# Nanobody substitutions against a Sigma 54 modulation/S30EA-like ribosomal protein

The nanobody covered a stretch of β-sheet, an adjoining loop and one side of a helix on its target, a Sigma 54 modulation/S30EA-like ribosomal protein from Comamonadaceae.

Target sequence: MQVQVQTDDHIQGGESLIQWAQQEATTKLARFRDYLTRVEIFFSDTNAGKGGANDKRCVIEARPANHQPLSAQADASKVADAFAAALEKIMRVVGDDQERHRAKQGHETIRTPDGRVPGR

Starting nanobody: QVQLQESGGGLVQPGGSLRLSCAASGFTLDDSIMSWVRQAPGEGREWVSSIIVRRNRPYYADSVKGRFTIARDNVKNTLYLLMDSLKSDDTAVYYCARRSLLFPPEESWGQGTQVTVSS

The two are predicted to dock like this:
Amino acid sequence: MQVQVQTDDHIQGGESLIQWAQQEATTKLARFRDYLTRVEIFFSDTNAGKGGANDKRCVIEARPANHQPLSAQADASKVADAFAAALEKIMRVVGDDQERHRAKQGHETIRTPDGRVPGR
Amino acid sequence: QVQLQESGGGLVQPGGSLRLSCAASGFTLDDSIMSWVRQAPGEGREWVSSIIVRRNRPYYADSVKGRFTIARDNVKNTLYLLMDSLKSDDTAVYYCARRSLLFPPEESWGQGTQVTVSS
């Protein structure tokens, strides 16, 4: 599972923010390491650095192997809070998606080896 | 309400090309992950390609990488799948699907268009 972090020009924190977010996401998403191939984290300032309430945005995109990508986002006044909230949401989104594919795969893979669905 | 309508399927020889279209209504593409998913006879659904529209960020299954291109036209609110070098294994019903970027995410599916690759 590869984890990448990007920031827009208005986000402060540089390499220490990138390294921290990579490490936190790797730790918190570790239970999905066999399900996800890639996680991308995007930090932005929705007010272009002018300030204001909830002007920090974190978007997390998660890529399962051979399944559609998943995404969640959150806004907060601090980058760390936006990240924590987005991370919590993406863990739920990925968990739900993983369960959906397990249930479908189990249901659909009980069929004959030639791909026919006998008796259905 | 969200609606997705696929078109452009048909019969084509191996090595041929097709362009599928998915006309979208009830939402703008920019707030979506748009996907193509196919289902061959007697098989489960197989993810083919997605685009995160706001980032113009395409993704492809390994089985189609280098042969298929996902594209969009925001003016027409239409998603495309450009399919080249078609093989018999590409024979399937192709579905357009939307997943909203908002939480909780919502999914919508089109009716499908048949693609048949036969000699």
């Amino acid at each position: 599972m590869q984890v990448q972090v990007q920031t827009d020009d208005h986000i402060q924190g540089g390499e220490s923010l990138i390294q921290w977010a990579q490490q936190e996401a790797t730790t918190k998403l570790a239970r999905f390491r066999d399900y996800l191939t890639r996680v991308e984290i995007f930090f932005s300032d929705t007010n272009a650095g002018k300030g204001g309430a909830n002007d920090k945005r974190c978007v997390i995109e998660a890529r399962p192997a051979n399944h559609q990508p998943l995404s969640a986002q959150a806004d907060a006044s601090k980058v760390a809070d936006a990240f924590a909230a987005a991370l919590e949401k993406i863990m739920r989104v990925v968990g739900d998606d993983q369960e959906r594919h397990r249930a479908k795969q189990g249901h659909e893979t009980i069929r004959t080896p030639d791909g026919r669905v006998p008796g259905r | 309400q969200v609606q997705l309508q696929e078109s452009g399927g048909g019969l084509v020889q191996p090595g041929g090309s097709l362009r599928l279209s998915c006309a979208a209504s009830g939402f703008t593409l920019d707030d979506s992950i748009m996907s193509w998913v196919r289902q061959a006879p007697g098989e489960g659904r197989e993810w083919v390609s997605s685009i995160i529209v706001r980032r113009n960020r395409p993704y492809y299954a390994d089985s189609v990488k280098g042969r298929f291109t996902i594209a969009r036209d925001n003016v027409k609110n239409t998603l495309y799948l450009l399919m080249d070098s078609l093989k018999s294994d590409d024979t399937a019903v192709y579905y357009c699907a939307r997943r909203s970027l908002l939480f909780p995410p919502e999914e919508s599916w089109g009716q499908g268009t048949q693609v048949t690759v036969s000699s």

Initially, the binder's CDR2 lay across target sheet residues E40, F42 and E61. Binder I33, S50, I52 and Y59 gathered around target loop residue P69, while CDR3 reached the helix at K89, V93 and R100. Numbering is sequential along each chain and follows no antibody scheme. All structures and interface outcomes were computed, not measured.

## I33→Q

I33→Q in CDR1 ranked worse than the starting design. Isoleucine had rested against target P69 and L70, whereas the glutamine variant could not be placed reliably. Losing that nonpolar contact may have been the cost.

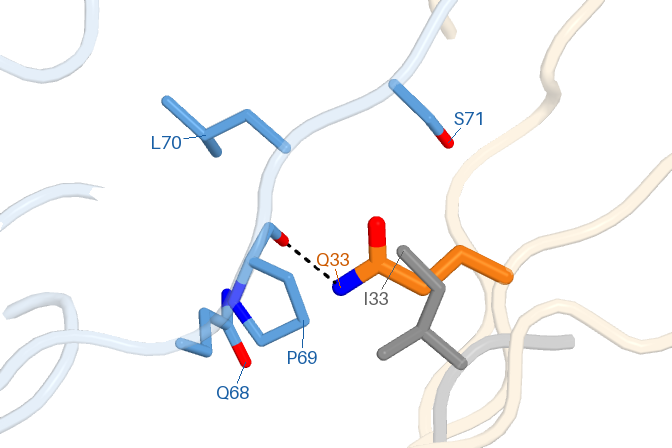
I33→Q near target Q68, P69, L70 and S71, with the old side chain gray, the new one orange and target residues blue. The close-ups each come from a single predicted structure, whose polar contacts are dashed; the description keeps to bonds found in a majority of the models.

## R54→I and L102→Q

Together, R54→I and L102→Q improved the modelled interface, and this variant became the parent, the design on which further substitutions were made. In CDR2, R54 had sat near target R57, so isoleucine plausibly relieved repulsion. Neither I54 nor CDR3 position 102 held a steady contact, but binder Y59 gained a hydrogen bond to target E61. The two substitutions' contributions could not be separated.

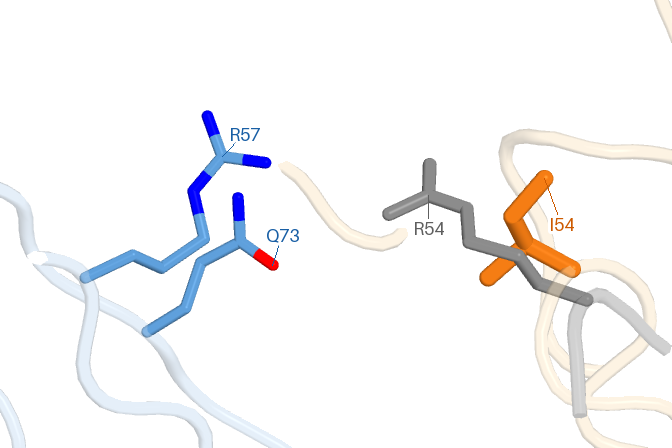
R54→I with target R57 and Q73.

## Y59→R and L101→W

Computed binding fell sharply with Y59→R in CDR2 and L101→W in CDR3. Y59 had hydrogen-bonded to target E61 and lain against R63 and P69, while L101 only grazed target S71. No dependable pose emerged. Added positive charge near target R63, the bulk of tryptophan, or both could have been responsible.

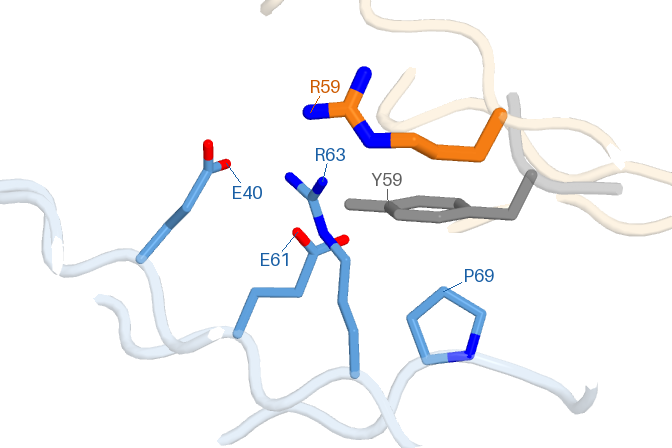
Y59→R with target E40, E61, R63 and P69.

## S35→Y and S50→T

The variant carrying S35→Y in CDR1 and S50→T in CDR2 ranked far worse. S35 had brushed target Q68, and S50 had sat against P69. The new binding position was uncertain, perhaps because larger side chains did not fit beside this loop.

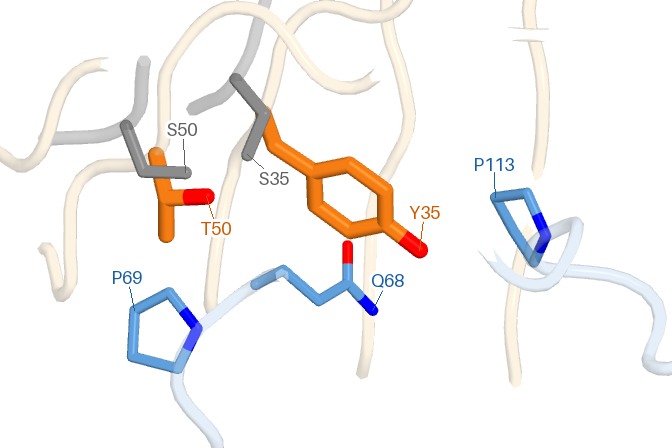
S35→Y and S50→T with target Q68, P69 and P113.

## I33→Q with I54 and Q102 present

On this parent, I33→Q again gave a poorer predicted binder. Isoleucine had still touched target P69 and L70, and replacing it once more left the pose unresolved.

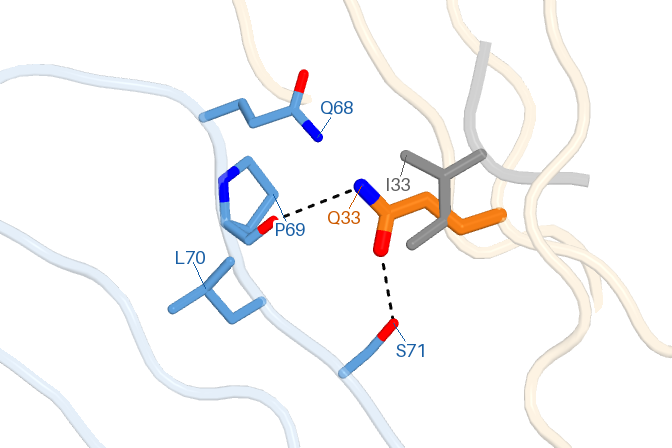
I33→Q with target Q68, P69, L70 and S71.

## R55→G and F103→R

Combining R55→G with F103→R brought a large predicted loss. In CDR2, R55 had covered target F42 and formed a salt bridge with E61. In CDR3, F103 had leaned on target K89, R92 and V93. The variant had no trustworthy pose. Glycine removed a contacting side chain and arginine added charge by a basic patch, so either could have hurt.

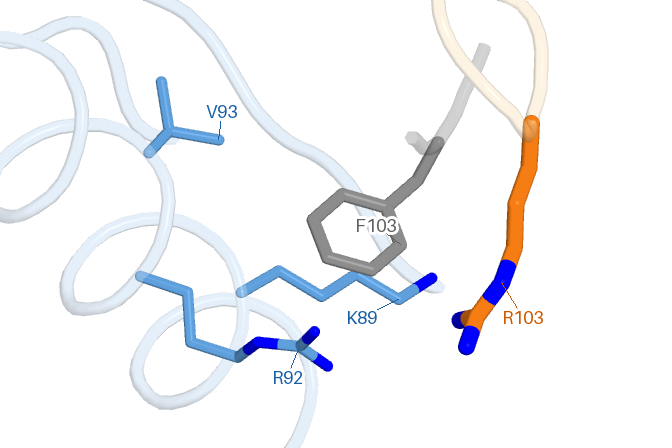
F103→R laid onto the parent's pose, with target K89, R92 and V93.

## P105→D

P105→D in CDR3 ranked better and was carried forward. Proline had scarcely reached target V93, whereas aspartate formed a salt bridge with R92, despite the target's acidic D96 nearby.

The pose also shifted. Binder I52 and L101 settled against target S71, and L101 made a backbone-to-backbone hydrogen bond with target Q73. Binder F103 left target K89 and V93, and binder I33 left target L70. The gain may have owed as much to this rearrangement as to the charge pair.

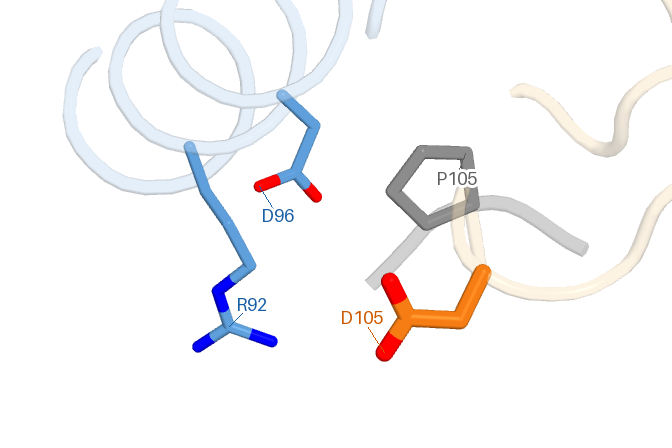
P105→D with target R92 and D96, the old binder laid onto the new pose.

## I33→Q with D105 present

This time I33→Q produced a large predicted gain, and the variant became the parent. Isoleucine had been touching only target P69. Glutamine kept that contact and added hydrogen bonds to the P69 backbone and to target S71. The shifted pose had apparently brought partners for its amide within reach.

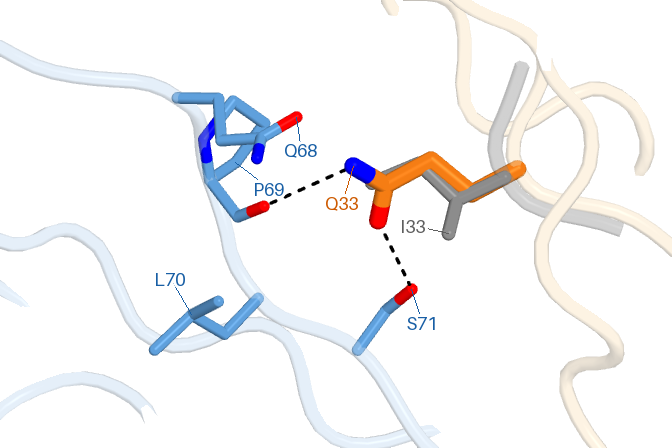
I33→Q beside target Q68, P69, L70 and S71.

## L101→E

With L101→E, the modelled interface deteriorated greatly. Glutamate retained leucine's contacts with target S71 and Q73, hydrogen-bonded to S71 and reached A72. Binder I54 met target V59, but packing was lost between binder Q33 and target P69, and between binder I52 and target S71. Those losses, or the cost of partly burying a charge, may have outweighed the additions.

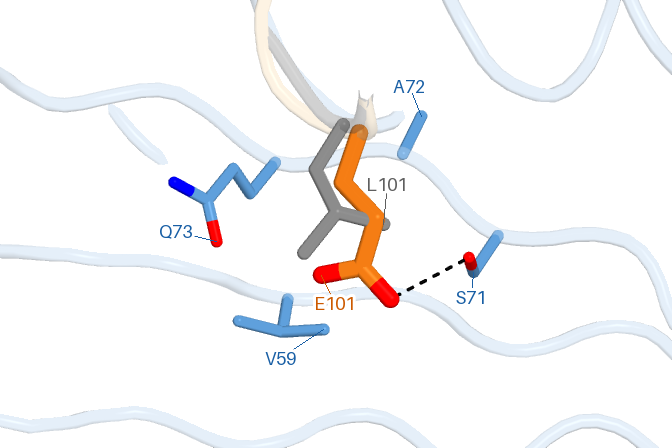
L101→E with target V59, S71, A72 and Q73.

## S100→N

S100→N in CDR3 ranked worse. Neither side chain engaged the target steadily. The pose shifted and binder K65 moved away from the like charge of target R63, so the contacts did not explain the loss.

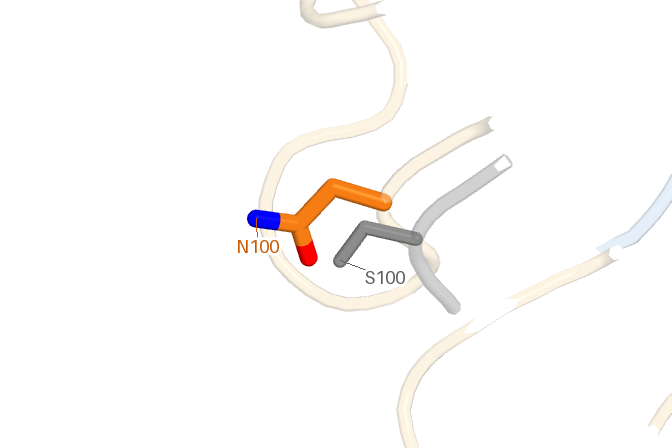
S100→N, with no target residue close enough to be drawn.

## S50→L

Computed binding went down with S50→L. Leucine touched target P69 as serine had, but binder Q33 lost its packing there and framework W47 lost target H67. Binder R57 also replaced K65 as the positive charge near target R63. The larger side chain probably displaced its neighbours.

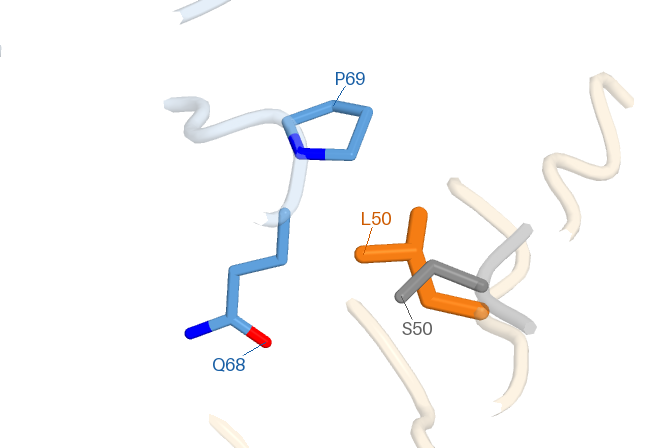
S50→L with target Q68 and P69.

## D30→N and R99→Q

D30→N with R99→Q left the ranking about the same, and the parent was retained. CDR1 position 30 made no steady contact in either form. Glutamine in CDR3 removed a positive charge near target R100, with no evident net benefit.

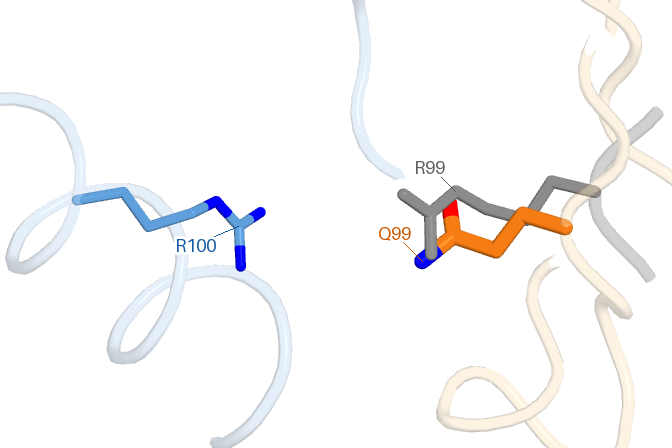
R99→Q with target R100.

## S50→R

S50→R made a far poorer predicted binder. Serine had fitted against target P69, but with arginine the complex could not be modelled confidently. Like the threonine and leucine variants, this suggested limited room.

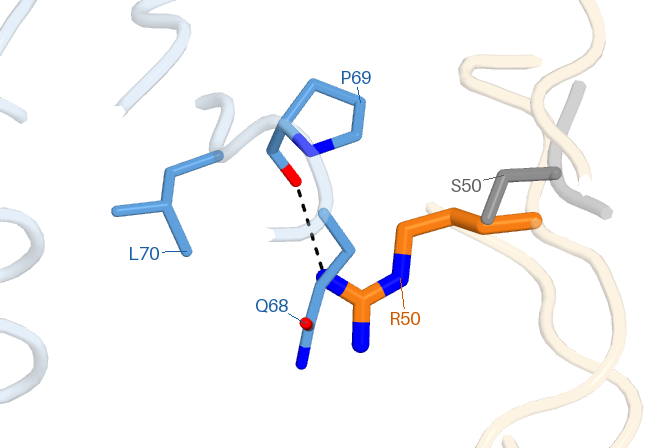
S50→R with target Q68, P69 and L70.

## R55→Y

R55→Y ranked far below the parent. Arginine had lain across target F42 and E61, while tyrosine kept F42 and exchanged E61 for V59. A neutral ring may have been a poor match for this partly acidic patch.

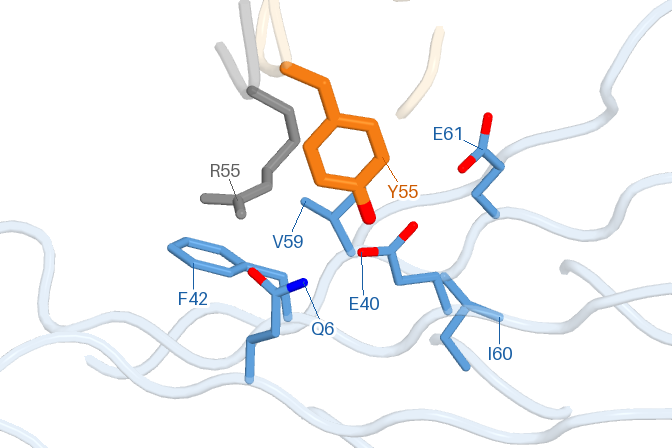
R55→Y with target E40, F42, V59 and E61.

## R99→Q and L101→E

Pairing R99→Q with L101→E caused a large predicted loss. Q99 shed the like-charge pairing with target R100 and just brushed Q68. E101 again added contacts with target S71 and A72, while binder Q33 lost its packing against target P69. Given its result alone, glutamate was the likelier cause.

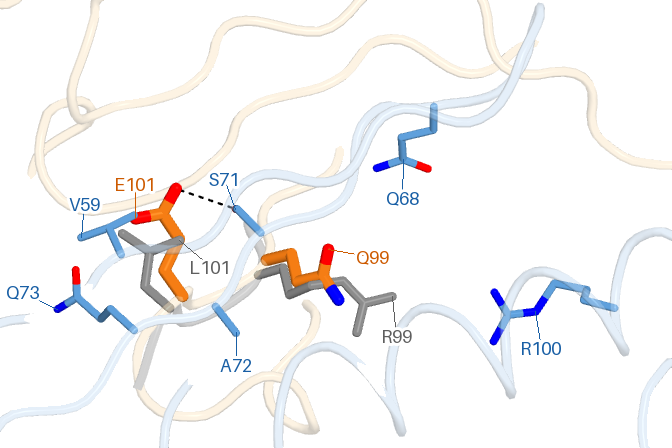
L101→E and R99→Q with target V59, Q68, S71, A72, Q73 and R100.

## R55→F

R55→F sent computed binding steeply down. Phenylalanine kept arginine's contacts with target F42 and E61 and added E40 and V59. Binder I54 and Y59 gained packing too, although Q33 lost its own against target P69. Both aromatic replacements thus suggested that positive charge or flexibility mattered more here than broader contact.

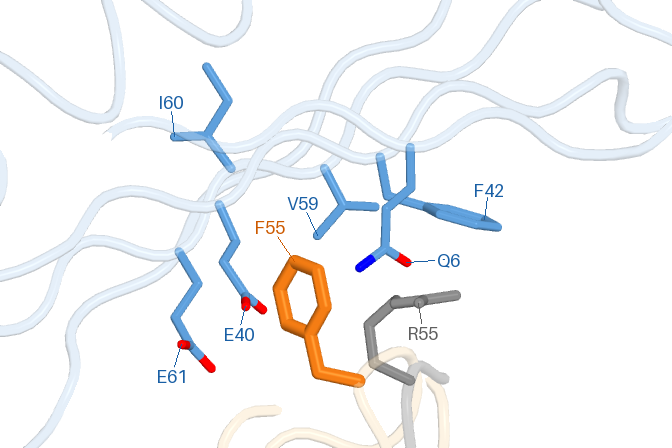
R55→F with target E40, F42, V59 and E61.

## N56→D and L101→E

The variant with N56→D and L101→E ranked worse. CDR2 position 56 had no stable contact before or after. E101 kept leucine's contacts, reached target A72 and added hydrogen bonds to S71 and Q73, yet binder Q33 again lost packing against target P69. The loss was smaller than with L101→E alone, possibly through the extra bond to Q73, though how D56 contributed was unclear.

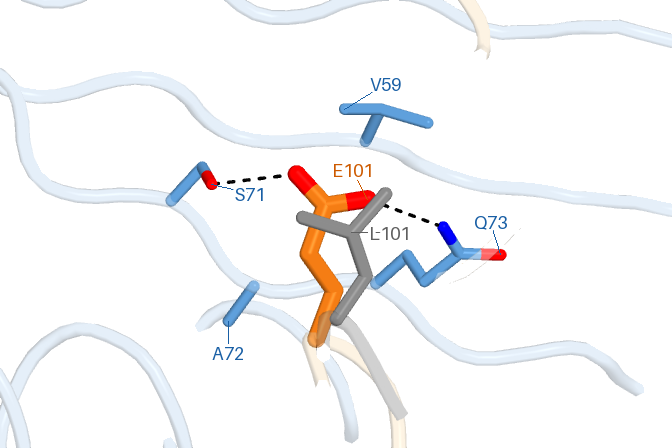
L101→E beside target V59, S71, A72 and Q73.

## The design with I33→Q, R54→I, L102→Q and P105→D

The best design carried these four substitutions and ranked far better than the start. Its interface was predicted with moderate confidence.

Final nanobody: QVQLQESGGGLVQPGGSLRLSCAASGFTLDDSQMSWVRQAPGEGREWVSSIIVIRNRPYYADSVKGRFTIARDNVKNTLYLLMDSLKSDDTAVYYCARRSLQFPDEESWGQGTQVTVSS

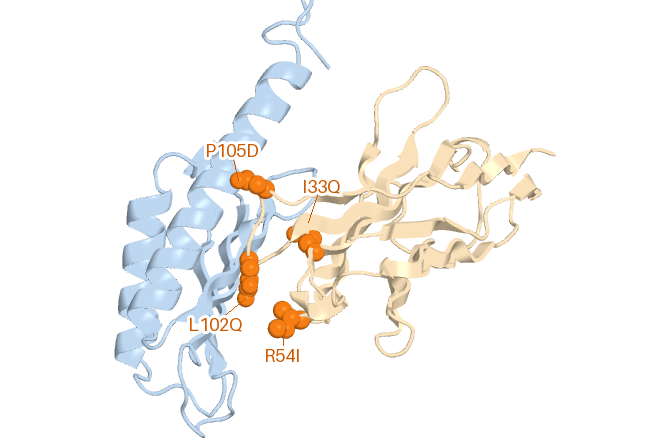
The whole final complex, with the target pale blue, the binder pale orange and side chains differing from the start as orange spheres.

## What the predictions favored

At the target's P69 loop, the predictions favored a small serine at binder position 50, accompanied by aromatic W47 and Y59. Position 33 depended on context: isoleucine was preferred until P105→D shifted the pose, and hydrogen-bonding glutamine afterwards. D105's salt bridge to target R92 did not persist in the final model, so its lasting value may have been that shift.

On the sheet, the favored binder placed R55 over target F42 and E61, paired its R57 with target E40, and hydrogen-bonded Y59 to target E61. Nonpolar binder I52 and L101 met target S71, with the L101 backbone bonded to Q73. At the helix, binder Q102 and P104 contacted target K89 and V93.

The predictions argued against bulk at binder position 50, aromatic rings at 55, asparagine at 100 and glutamate at 101, even where a substitution added contacts.